The target is the bacterial transcriptional regulator MraZ.

Target sequence: MLACLLKGTYNQTMDAKGRMTFPTKLRELIGERFIVTKGIDGCLFVYSLEDFEKRAEKIRSLPMAKARALQRSFMAWACEVEPDKQGRILVPQSLREVAGLEKEIVVAGVSDRCEIWDKKRWDDFNSSIDDNELMEALEGLDF

Starting minibinder: SEEEDREEVREALLELAEVGPIGAALARRVARALRRNGSDDLAEILFFLRELWEQLREEVDEEEAPAIEELVRRIVAPIERRIASQ

Co-folded model of the target and the binder:
């Protein structure tokens, strides 16, 4: 692969209607239409159409039980977005609620995807090195 | 049993957190994902873990990689048992 990897962090804001500017440098690499879906650790995942299709194919090739679970949790939440003339995307309310998105937003390029984070969650996630917090999370596992 | 499966995962995540910065990053993200989702998204969590490890594997010292691989397997197995029981 000769293309540049997605990287960098960008502070953005979301308006009351759920619109936010998507960083131009990331859009230039990911495309003019792309997929936003539920992430698994409190953020949203953003994929190019091509990368999303590659993942959908991987999911379809799994044993039926695993494929069904991933289709229910990953694929079913996915929505295709296209930025408007001002470079803004609309994040559906269901995805905003899952990710806890309010006004201050961080968009991060992380190699083959972008992630959309609520700023407070991003800061908590990346600033925590407290061993007690990790141990509390592990003690609270319920699966 | 379910409690034995959770204990296996807890122990593996604690050990993983001690294997350098990459192990700590993997452990933190997986633990948070399990805590947030409980049993609802176990298959997605495993898919995420595998994708994340593949992305980070090139940055890990050759000496640390086998330990992380083994710990990832120790996390995956009990979770797959839980998925199979759904």
């Amino acid at each position: 692969m000769l293309a540049c990897l997605l990287k960098g962090t960008y502070n953005q804001t979301m308006d009351a209607k759920g619109r936010m500017t998507f960083p131009t440098k990331l859009r230039e690499l990911i495309g003019e239409r792309f997929i936003v879906t539920k992430g698994i650790d409190g953020c949203l995942f953003v994929y190019s159409l091509e990368d999303f299709e590659k993942r959908a194919e991987k999911i379809r090739s799994l044993p039926m039980a695993k494929a069904r679970a991933l289709q229910r949790s990953f694929m079913a939440w996915a929505c295709e977005v296209e930025p408007d003339k001002q470079g803004r995307i609309l994040v559906p309310q269901s995805l905003r609620e899952v990710a806890g998105l309010e006004k201050e937003i961080v968009v991060a390029g992380v190699s083959d995807r972008c992630e959309i984070w609520d700023k407070k969650r991003w800061d908590d996630f990346n600033s925590s090195i407290d061993d007690n917090e990790l141990m509390e999370a592990l003690e609270g596992l319920d699966f | 049993s379910e409690e034995e499966d959770r204990e296996e995962v807890r122990e593996a995540l604690l050990e993983l957190a001690e294997v350098g910065p990459i192990g700590a990053a993997l452990a933190r993200r997986v633990a948070r994902a399990l805590r947030r989702n409980g049993s609802d998204d176990l298959a997605e969590i495993l898919f995420f873990l595998r994708e994340l490890w593949e992305q980070l594997r090139e940055e890990v010292d050759e000496e640390e990689a086998p330990a992380i691989e083994e710990l990832v397997r120790r996390i995956v197995a009990p979770i797959e048992r839980r998925i199979a029981s759904q």

All structures and binding outcomes here came from computation, and none was measured.

In the first trial, my guess from the predictions was that R35M/E80L weakened binding relative to the starting design. Binder R35, in helix 2, had rested on target A137, and E80, in helix 4, had formed a salt bridge with target K66. Leucine cannot keep that charge pair, which may have mattered, but the variant could not be placed reliably enough to inspect.

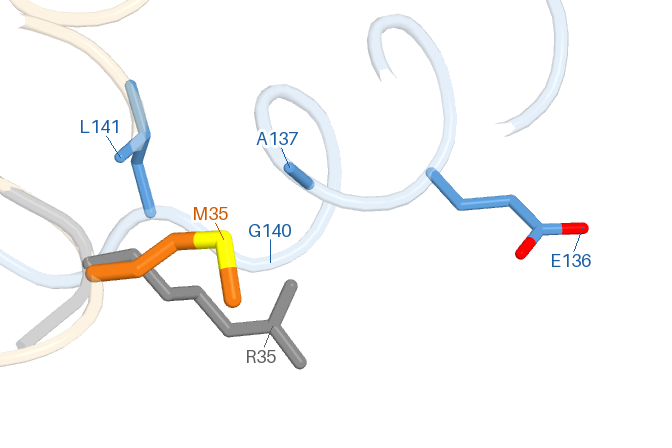
R35M near target E136, A137, G140 and L141, with the old side chain gray, the new one orange and target residues blue. Dashes in these pictures mark polar contacts in a single prediction; the discussion ignores those that don't recur across predictions.

The predicted effect of R36V/E44L, judged against the starting design, was a large improvement. In helix 3, E44 had hydrogen-bonded to target S73 while lying against the nonpolar I40 and L70. Leucine gave up the bond, kept both nonpolar contacts and added target F74. In helix 2, V36 only grazed target D41 and G42, but removed a positive charge near target R121. Better hydrophobic matching and less repulsion could each have helped, and the pair became the running best.

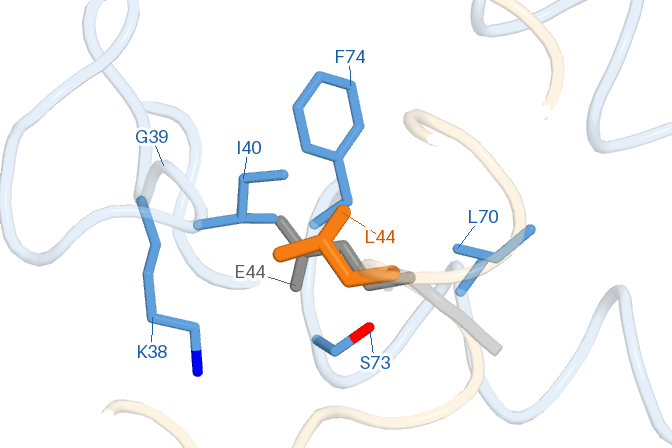
E44L among target I40, L70, S73 and F74.

Against the running best, the L13R/E51D variant lost heavily on predicted affinity, and no trustworthy bound structure emerged. L13, in helix 1, had touched target L138, a poor partner for a charged side chain. E51, in helix 3, had paired with target R55, which the shorter aspartate might struggle to reach.

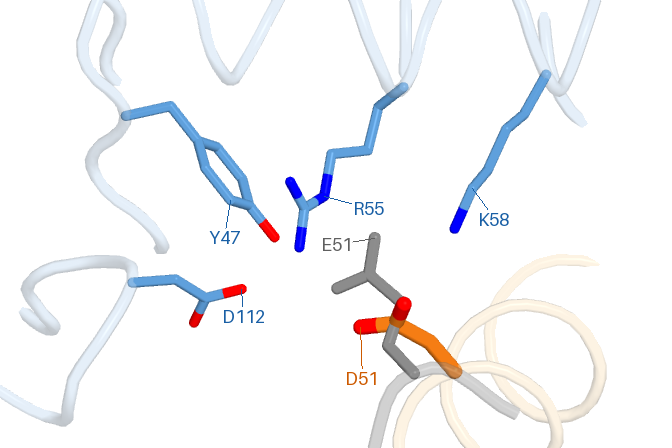
E51D with target Y47, R55, K58 and D112.

The L46A/E80D variant, set against the running best, was predicted to be a stronger binder and was carried forward. Position 46, in helix 3, had no persistent target contact before or after, and D80 kept the salt bridge to target K66. Elsewhere, binder R29 regained a bridge to target E115, and binder R32 and A33 engaged target D41. Helix 2 may have settled better, but the local contacts did not explain the gain.

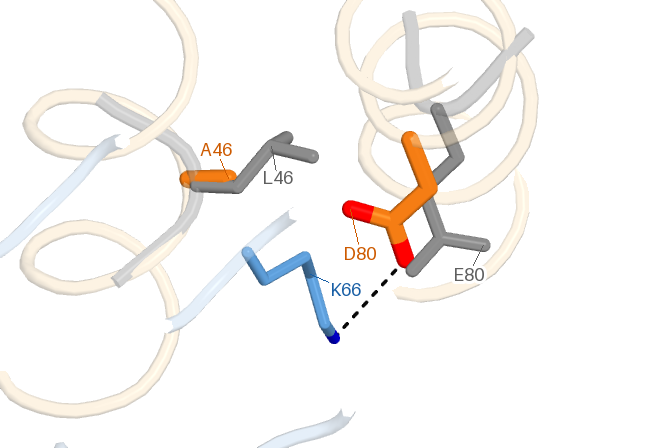
E80D and L46A, shown with target K66.

My reading of the prediction for V36Y/Q55H was that binding weakened. The tyrosine reached further than valine, touching target G42 and hydrogen-bonding to target R121. However, H55, in helix 3, lost the glutamine's hydrogen bond to target D112, and binder A33 and N37 lost theirs to target D41 and G39. The new contacts apparently did not repay those losses.

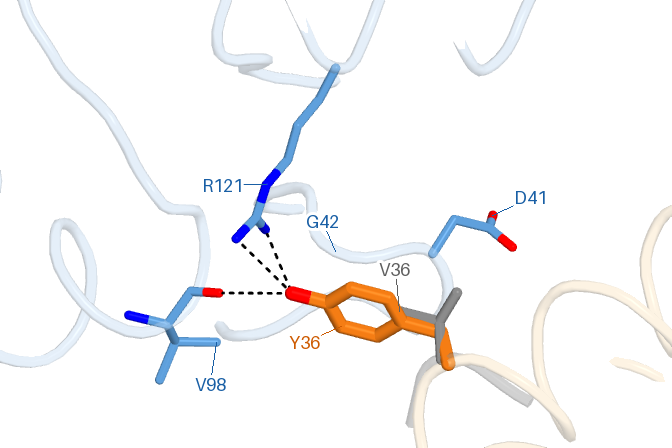
V36Y beside target D41, G42 and R121.

The computed effect of D41E/E51L on binding, judged against the running best, was a large reduction. Binder residue 41, in the loop before helix 3, kept its salt bridge to target K38. E51 had bridged target R55 and K58, whereas leucine merely leaned on K58. I suspect those lost charge pairs, though the substitutions were not tested separately.

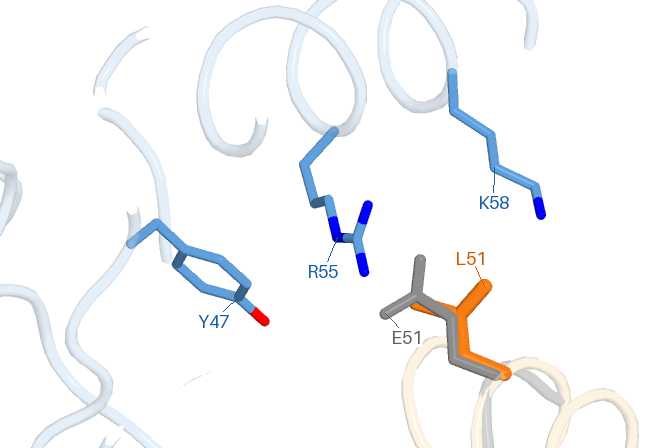
E51L with target Y47, R55 and K58.

Against the running best, E54Y/I83N fell far behind on modelled affinity. E54, in helix 3, had paired with target K58, and I83, in helix 4, had lain against target A65 and K66. Neither replacement held a lasting contact, so the cost could have been electrostatic, hydrophobic or both.

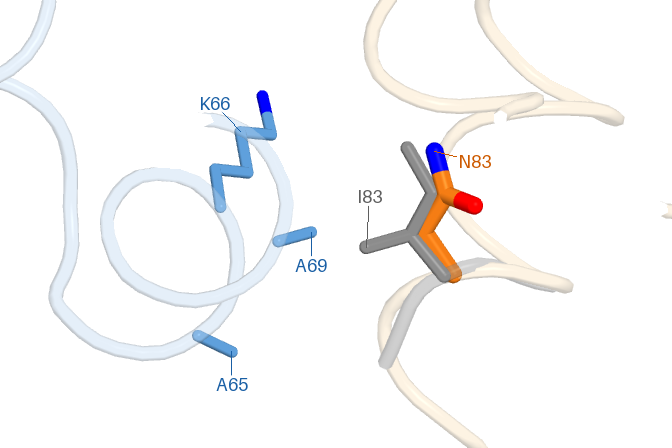
I83N near target A65, K66 and A69.

The R29L/L34F variant, set against the running best, was a weaker binder in the prediction. R29, in helix 2, had bridged target D41 and E115 and touched F125. Leucine met target I40 and D41 but could form no salt bridge, which probably outweighed any relief from the nearby positive charge of target R113. F34 kept the leucine's contact with target L141 and added F143.

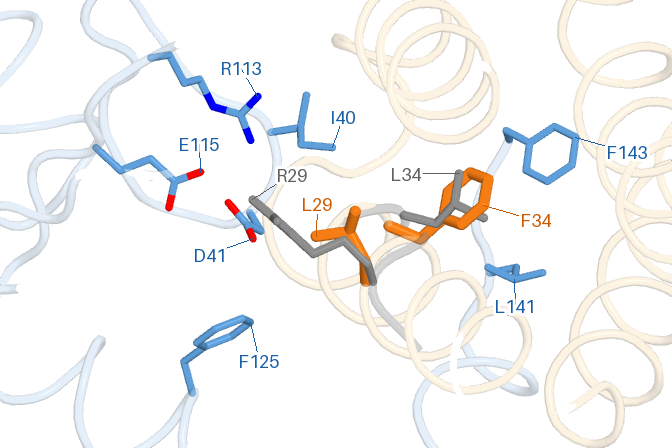
R29L and L34F with target I40, D41, R113, E115, F125, L141 and F143.

From the modelling, my guess was that V9Y/V36K weakened binding greatly. Position 9, in helix 1, touched target F143 either way, but binder R6 lost its hydrogen bond to that residue's backbone. K36 only brushed target D41 and G42, and it restored a positive charge where arginine had sat close to target R121, possibly reviving the repulsion.

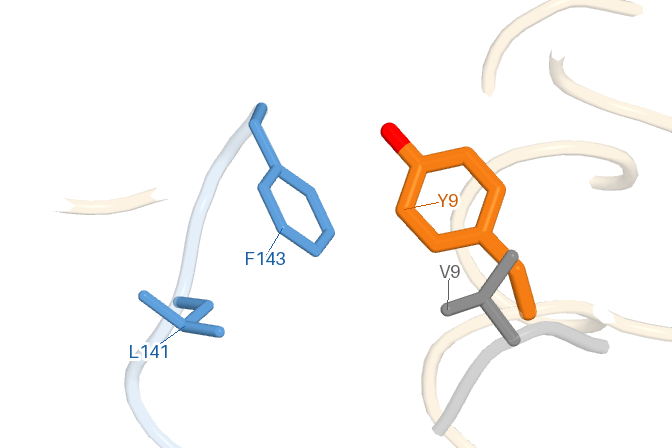
V9Y beside target L141 and F143.

Judged against the running best, the expected effect of I45M/E54Q was a reduction in binding. In helix 3, methionine skimmed target I40 just as isoleucine had. Q54 lost the salt bridge to target K58, as tyrosine had earlier, which suggested that the charge at this position was useful.

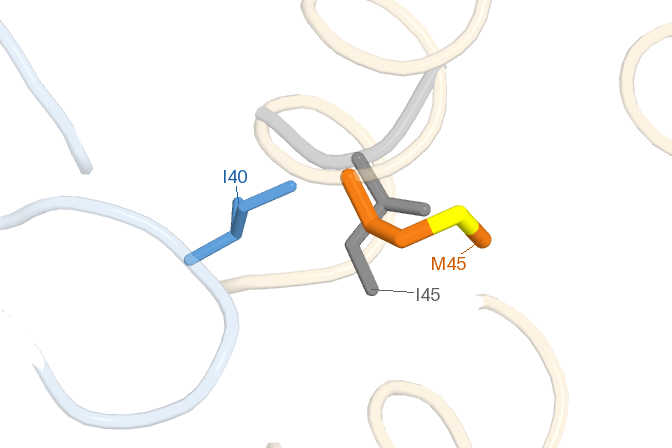
I45M next to target I40.

Against the running best, the A27I/L44F variant lost on predicted affinity. Both side chains made more contact: I27, in helix 2, settled on target L134, and F44 added target K38 and G39 to the leucine's partners. Meanwhile, binder R32, A33 and V36 lost their contacts with target D41. The extra bulk may have shifted helix 2.

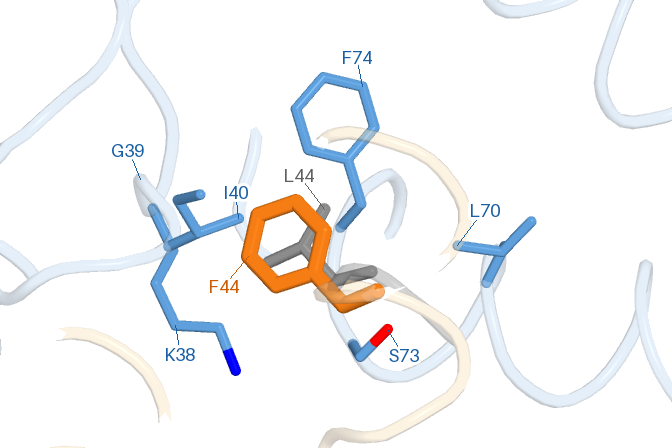
L44F among target K38, G39, I40, L70 and F74.

The A43I/D80N variant was modelled as a much weaker binder than the running best. I43, in helix 3, kept the alanine's contacts with target A69 and L70 and also reached K66. N80 still touched that lysine but formed no salt bridge. Since asparagine is about the size of aspartate, the missing charge was a likely cause, although crowding at 43 could have contributed.

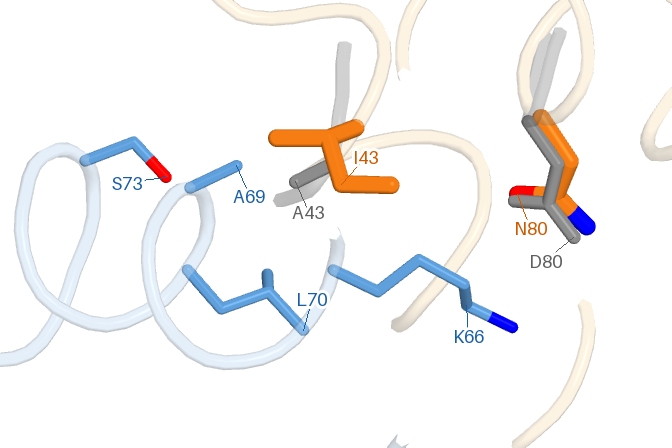
A43I and D80N with target K66, A69 and L70.

My guess, going by the calculation, was that E2W/L34W weakened binding sharply. Position 2, in helix 1, hardly met target F143 with either side chain. W34 touched target L141 and F143, as phenylalanine had, and again the neighbouring binder R35 came away from target A137. An aromatic ring at 34 may have been too bulky.

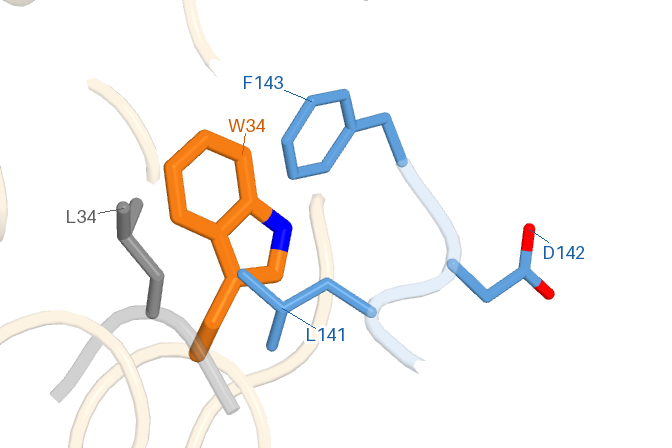
L34W beside target L141, D142 and F143.

The predicted effect of I79V/Q86W, judged against the running best, was a steep drop in binding. V79, in helix 4, made firmer contact with target F143 than isoleucine had, and the terminal W86 grazed target A69, where glutamine had made no steady contact. These changes did not explain the drop. Binder A33 and N37 lost hydrogen bonds to target D41 and G39, but that also happened in milder setbacks.

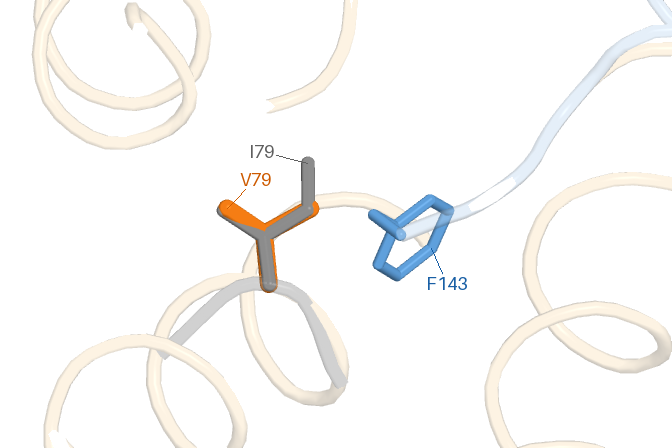
I79V next to target F143.

Against the running best, E2A/S39M came out behind on computed affinity. Position 2 remained marginal, and loop residue 39 touched target F143 as either serine or methionine. Nearby, binder N37 lost its hold on target G39 and I40, so the longer side chain may have disturbed the turn out of helix 2.

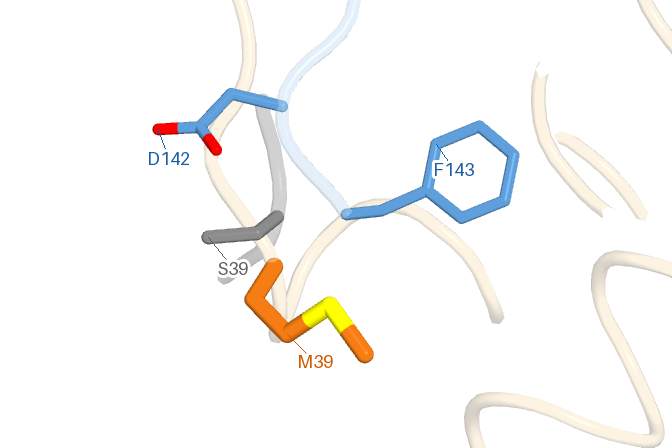
S39M with target D142 and F143.

The F48V/I75V variant, set against the running best, was predicted to bind more strongly and was kept. In helix 3, V48 retained target I40 and F45 while giving up the ring's contacts with target Y47 and F74. Position 75, in helix 4, had no stable target contact in either form, and binder A31 gained one with target L138. Smaller side chains may have let the helices seat better, though the contacts did not establish why.

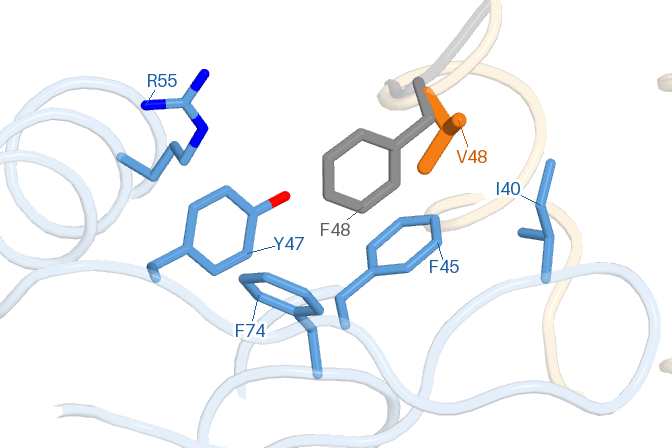
F48V among target I40, F45, Y47 and F74.

That design was the best overall, carrying R36V/E44L/L46A/F48V/I75V/E80D, and it was predicted to bind far better than the start.

Final sequence: SEEEDREEVREALLELAEVGPIGAALARRVARALRVNGSDDLALIAFVLRELWEQLREEVDEEEAPAIEELVRRVVAPIDRRIASQ

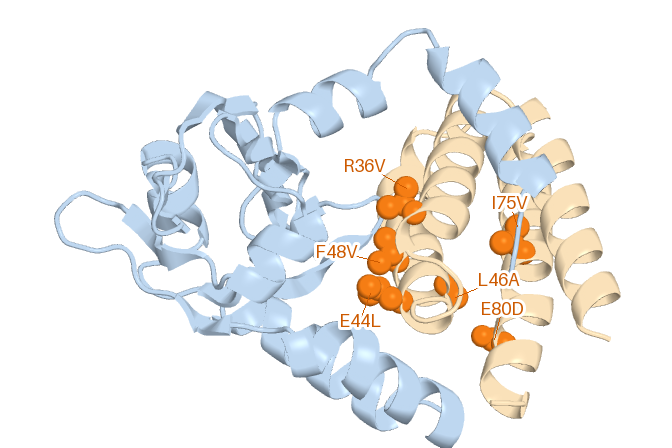
The final complex, with the target pale blue, the binder pale orange and side chains that differ from the start as orange spheres.

Since substitutions always came in pairs, preferences at single positions remain inferences. The predictions favor a hydrophobic face on helix 3, where A43, L44, F47 and V48 cover the target patch around I40, F45, L70 and F74. Aliphatic side chains were preferred to phenylalanine at 44 and 48. Binder V9, L13, L14, L34 and L42 supply further nonpolar contacts to the target's C-terminal L138, L141 and F143.

Around these patches, the predictions favor complementary charges: glutamates at 51 and probably 54 for target R55 and K58, an acid at 80 for target K66, another at 41 for target K38, and arginine at 29 for target D41 and E115. They also favor a small, neutral residue at 36, a nonpolar one at 83, and hydrogen bonds from binder A33 and N37 to the target's G39 to D41 segment. They argue against neutralizing the salt bridges, placing a positive charge at 36, or adding bulk at 34, 36, 39 or 44, where larger side chains often touched more of the target while the design's predicted binding fell.